The starting design is a 77-residue minibinder, modelled with two helices lying against a multiubiquitin domain-containing protein from Actinomycetota. All structures and binding effects here come from computation, not experiment.

Target sequence: MENEKPGKGNDKPGSPGGGNGPKPVTIFVNTIAHQVAKDDISYEDVVHLAYPEGHGGQNPGYTVLYERANGNKAGSLGPGQSVKAKDGMIFDVTPTNLS

Starting binder: DEEEELEEIIFERAKRYRKKLKRMLREMEEEMKRKKEAGEMTEEEEREERALYEAQKAQLERVERMIREYEERRRRR

On helix 1, the binder's Leu6, Ile10 and Ala14 cover a target patch formed by Phe28, Thr31 and Ile90. Its Arg13 makes salt bridges to the target's Glu67 and Asp92, Tyr17 hydrogen-bonds to the target's Asn30, and Met24 and Met28 rest on the target's Leu98. On helix 2, Leu52, Ala55, Gln56 and Gln59 meet the target around Ala50, Tyr51, Pro95 and Leu98. Every substitution is made in the binder and judged against the working design, meaning the best one so far.

The first variant changes Arg13 to Glu and Val63 to His, and predicted binding drops sharply. The model cannot place it reliably, so there are no new contacts to read. Putting a carboxylate where arginine paired with the target's Glu67 and Asp92 plausibly turns attraction into repulsion, though His63 may contribute.

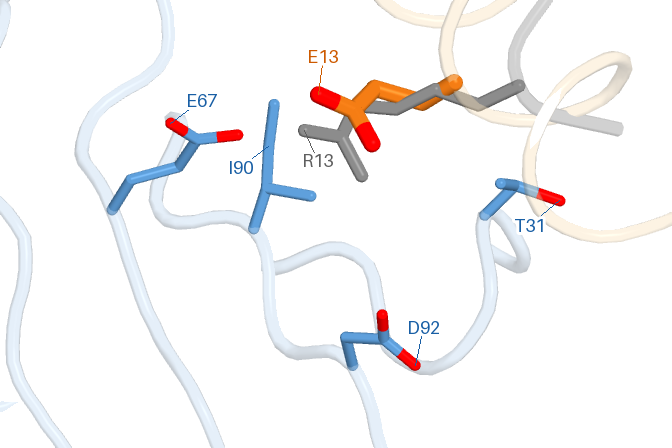
Arg13 to Glu near the target's Glu67, Ile90 and Asp92, with the old side chain gray, the new one orange and target residues blue. Throughout, dashed lines are the polar contacts of just the one model drawn; some don't hold up in repeat predictions, and the text doesn't count them.

Next come Glu44 to Leu, Arg73 to Trp and Arg77 to Gln, which raise the computed affinity. None of these positions holds a lasting contact with the target before or after, so the interface doesn't explain the gain. All three enter the working design.

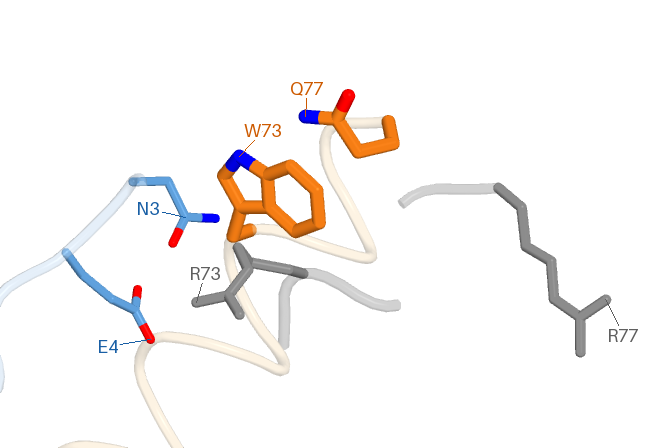
Arg73 to Trp and Arg77 to Gln, with the target's Asn3 and Glu4.

Tyr17 to Lys with Gln59 to Leu is predicted to strengthen binding. Lys17 gives up tyrosine's packing on the target's Thr31, but keeps the hydrogen bond to Asn30 and adds a salt bridge to Asp92. Leu59 trades a hydrogen bond to the target's Ala50 backbone for packing on Asn30, while staying against Tyr51. Either the new charge pair or the greasier side chain could be responsible, and both are carried forward.

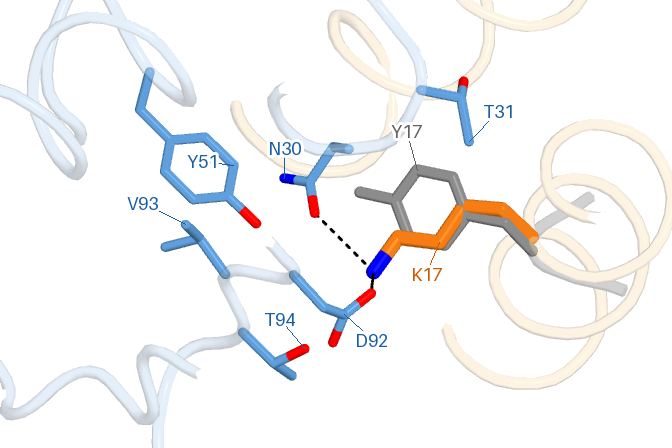
Tyr17 to Lys, with the target's Asn30, Thr31 and Asp92.

In silico, Glu12 to Leu, Glu48 to Asp and Leu52 to Glu together should raise affinity. Position 12 stays off the interface. Leu52 lay on the target's Pro95 and Leu98; Glu52 keeps Pro95 and hydrogen-bonds to Tyr62 and the backbone of Gly56 and Gly57. Asp48 also reaches that glycine loop, which Glu48 did not steadily touch. Glycines leave backbone NH groups accessible, which probably suits carboxylates. This becomes the working design.

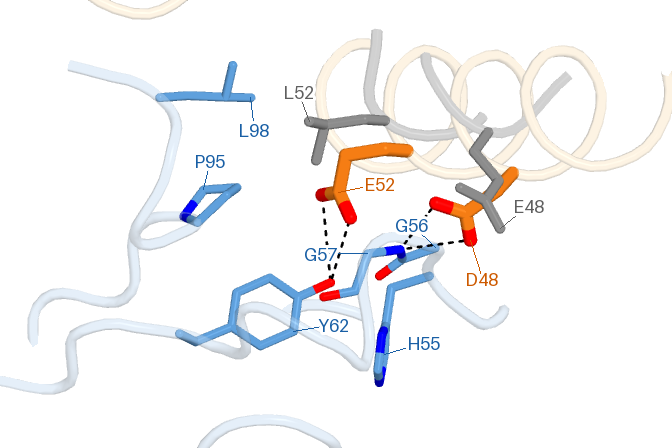
Leu52 to Glu and Glu48 to Asp, with the target's Gly56, Gly57, Tyr62 and Pro95.

The variant with Ala14 to Gln and Glu52 to Met is likely to bind much less tightly. Met52 packs on the target's His55, Pro60 and Pro95 but makes none of glutamate's hydrogen bonds, a plausible cause. Gln14 still touches the target's Thr31, although the binder's Ile10 loses that contact, so extra bulk at 14 may also matter.

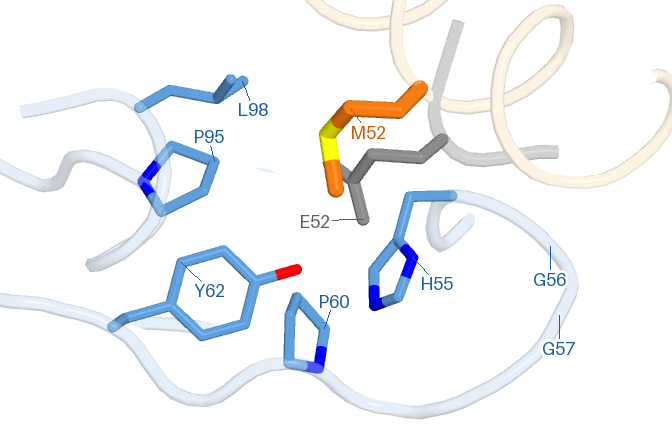
Glu52 to Met, with the target's His55, Gly56, Gly57, Pro60 and Pro95.

With Ile10 to Tyr and Lys20 to Tyr, modelled binding falls steeply. Tyr10 keeps the target's Phe28 and Ile90 and hydrogen-bonds to the Gly88 backbone, but leaves Thr31. Tyr20 finds the target's Thr94, where lysine had no regular partner. Meanwhile the binder's Leu6 comes off the target's Phe28, suggesting that the larger rings disturb how helix 1 sits.

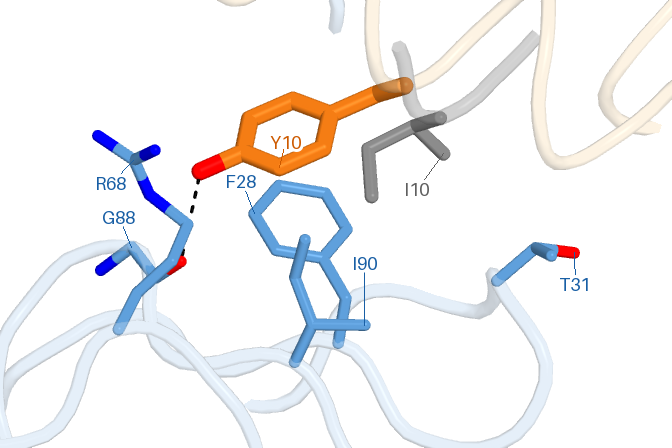
Ile10 to Tyr, with the target's Phe28, Thr31, Gly88 and Ile90.

Combining Arg13 to His, Asp48 to Asn and Glu52 to Ile gives a large loss of computed affinity. His13 reduces the salt bridge with the target's Glu67 to a hydrogen bond. Asn48 only grazes the glycine loop, and Ile52 packs on the target's His55 and Pro60 without hydrogen bonding. Several charged contacts disappear at once, so the blame cannot be divided.

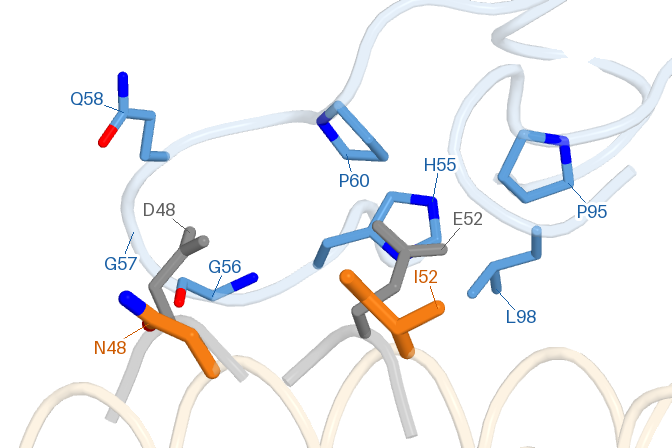
Glu52 to Ile and Asp48 to Asn, with the target's His55, Gly56, Gly57 and Pro60.

Leu6 to Val, Arg13 to Glu and Gln56 to Glu are predicted to weaken binding greatly. The shorter Val6 loses leucine's packing on the target's Phe28 and Arg68, and Glu13 sits close to the like-charged Glu67. Glu56 keeps its hydrogen bond to the target's Tyr51 and adds one to His55, but the binder's Asp48 and Glu52 slip off the target's Gly56. Repulsion at 13 is again a reasonable suspect.

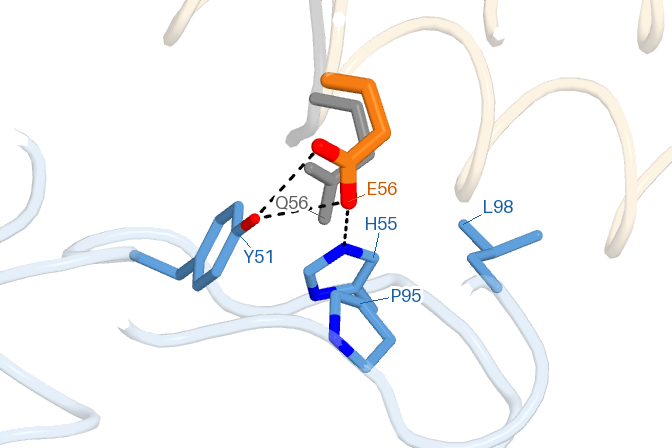
Gln56 to Glu, with the target's Tyr51, His55, Pro95 and Leu98.

In silico, Arg13 to Asn, Ala14 to Gly and Ala55 to Met should lower affinity substantially. Asn13 loses the salt bridge to the target's Glu67, and Gly14 hardly reaches Thr31; glycine also tends to destabilize helices. Met55 lies on the target's Tyr51 and His55 as alanine did, so the clearer local damage is on helix 1, though the binder's acids again release the target's Gly56.

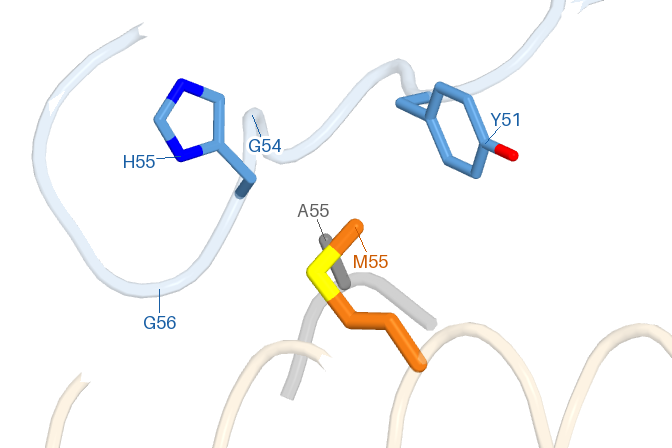
Ala55 to Met, with the target's Tyr51, Gly54, His55 and Gly56.

The variant carrying Leu6 to Gln and Glu52 to Ser is expected to bind less tightly. Gln6 stays on the target's Phe28 and exchanges Arg68 packing for a hydrogen bond to the Gly88 backbone. Ser52 merely brushes the target's Leu98. It appears too short to reach the glycine loop and Tyr62, so polarity alone seems insufficient here.

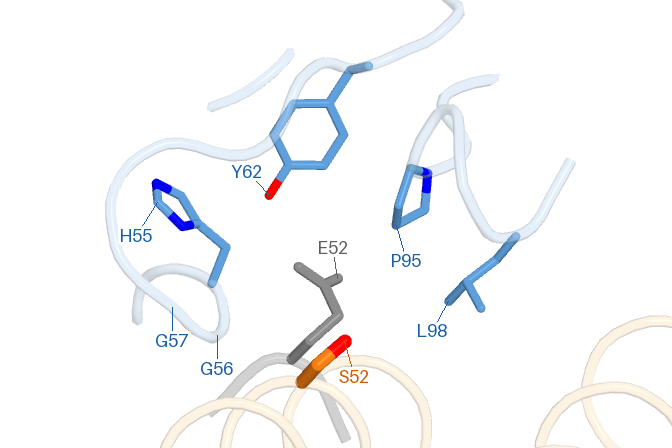
Glu52 to Ser, with the target's Gly56, Gly57, Tyr62 and Leu98.

After Lys20 to Thr and Trp73 to Glu, modelled binding stays about level. Neither position has a persistent target contact in either form, and the tryptophan gained earlier looks dispensable. The working design is unchanged.

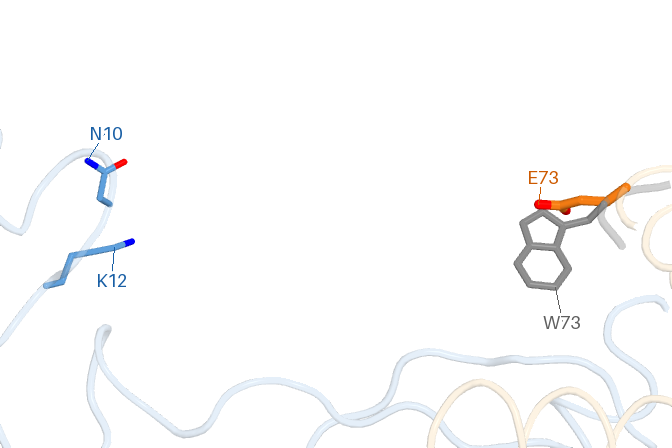
Trp73 to Glu, with the target's Asn10 and Lys12.

Met24 to Ile with Gln56 to Asp brings a steep fall in computed affinity. Ile24 loses the target's Leu98, as does the binder's Met28. Asp56 hydrogen-bonds to the target's Tyr51 and His55, but gives up glutamine's packing on Tyr51 and Pro95. Both replacements have less reach, which probably leaves this hydrophobic surface poorly covered.

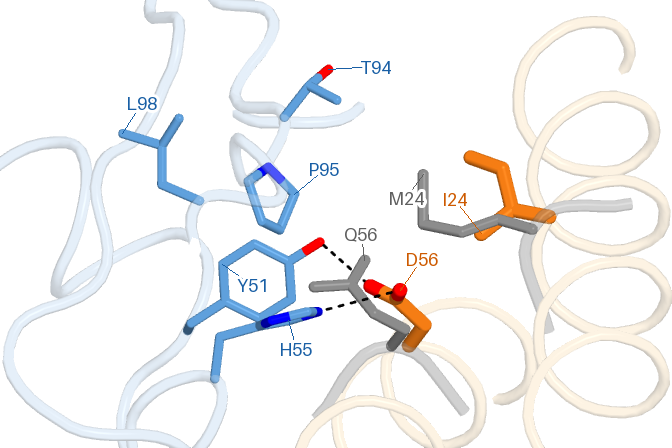
Gln56 to Asp and Met24 to Ile, with the target's Tyr51, His55, Pro95 and Leu98.

Lys20 to Glu, Asp48 to His and Val63 to Leu are predicted to weaken binding. Glu20 remains out of contact, and Leu63 packs on the target's Ile32, which valine only skimmed. However, His48 loses aspartate's hydrogen bond to the target's Gly57 backbone, and the binder's Lys17 loses its bond to the target's Asn30. Those losses may outweigh the added packing.

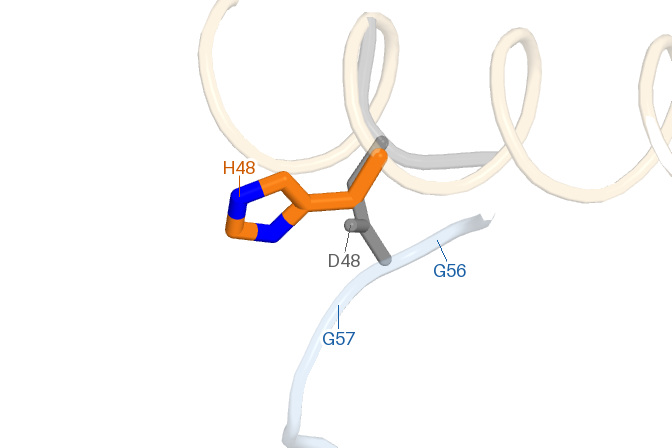
Asp48 to His, with the target's Gly56 and Gly57.

In silico, Ala14 to Leu, Glu52 to Asn and Arg62 to His should cut affinity heavily. No dependable pose emerges, so only the old contacts offer clues. Leucine might crowd the target's Thr31, asparagine lacks the charge and reach glutamate used at the glycine loop, and histidine may not reproduce arginine's hydrogen bond to the target's Ala50 backbone.

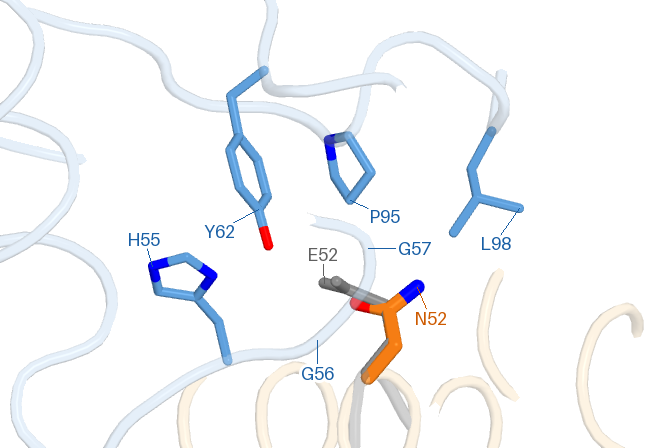
Glu52 to Asn, laid onto the earlier design's pose, with the target's Gly56, Gly57 and Tyr62.

The variant with Glu7 to Arg and Ala55 to Ile is likely to bind about as well as the working design. Position 7 remains off the interface. Ile55 keeps the target's Tyr51 and His55 and adds Glu53, which also forms a salt bridge with the binder's Arg62. These gains may offset the binder's Glu52 losing its hydrogen bonds to the target's Gly57 and Tyr62. Neither substitution is retained.

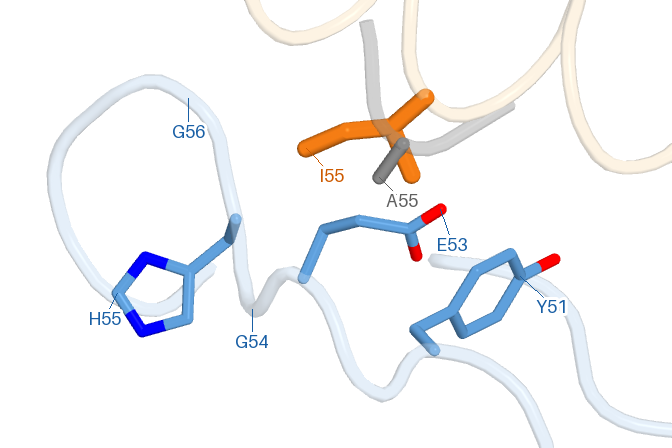
Ala55 to Ile, with the target's Tyr51, Glu53 and His55.

With Glu7 to Ile, Ala55 to Met and Arg62 to Tyr, predicted binding plunges. The complex is too uncertain to yield contacts. Removing the arginine that engaged the target's Ala50 and Pro52 is one possible cause. Met55 is another, although the isoleucine result argues against a simple size limit there.

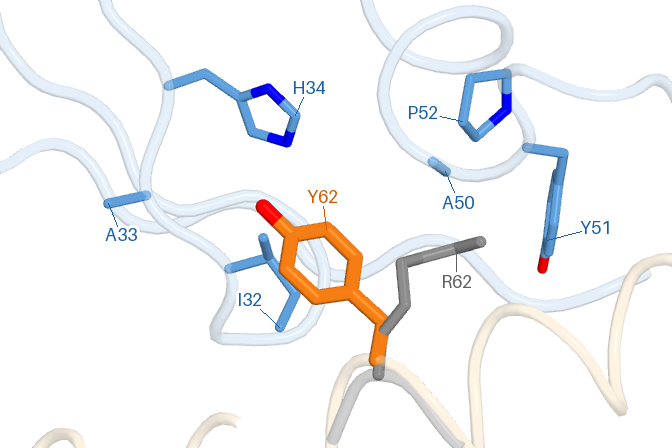
Arg62 to Tyr, laid onto the earlier design's pose, with the target's Ala50, Tyr51 and Pro52.

The best design overall is the one from the fourth variant, carrying Leu12, Lys17, Leu44, Asp48, Glu52, Leu59, Trp73 and Gln77. It is predicted to bind far better than the start, with a confidently modelled interface.

Final binder: DEEEELEEIIFLRAKRKRKKLKRMLREMEEEMKRKKEAGEMTELEERDERAEYEAQKALLERVERMIREYEEWRRRQ

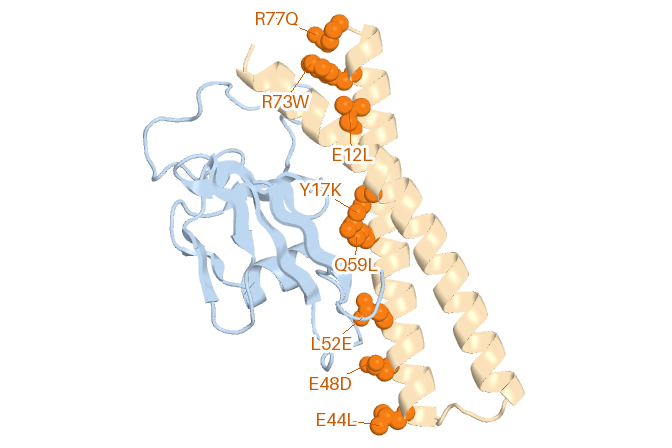
The whole final complex, with the target pale blue, the binder pale orange and the side chains that differ from the start as orange spheres.

Since substitutions always came in groups, the preferences at single positions are inferences. On helix 1, the predictions favor Leu6, Ile10 and a small Ala14 over the target's Phe28, Thr31 and Ile90. They favor positive charge at Arg13 and Lys17, facing the target's Glu67 and Asp92, and long hydrophobic Met24 and Met28 on its Leu98.

On helix 2, they favor the carboxylates of Asp48 and Glu52 at the target's glycine loop, with Glu52 also reaching its Tyr62. Gln56, Leu59 and either alanine or isoleucine at 55 cover the target's Tyr51, while Arg62 holds its Ala50 backbone.

They weigh against acidic or neutral replacements at 13, tyrosine at 10, swapping out Ala14 or Arg62, acids at 56, methionine at 55, and giving up the carboxylate at 48 or 52.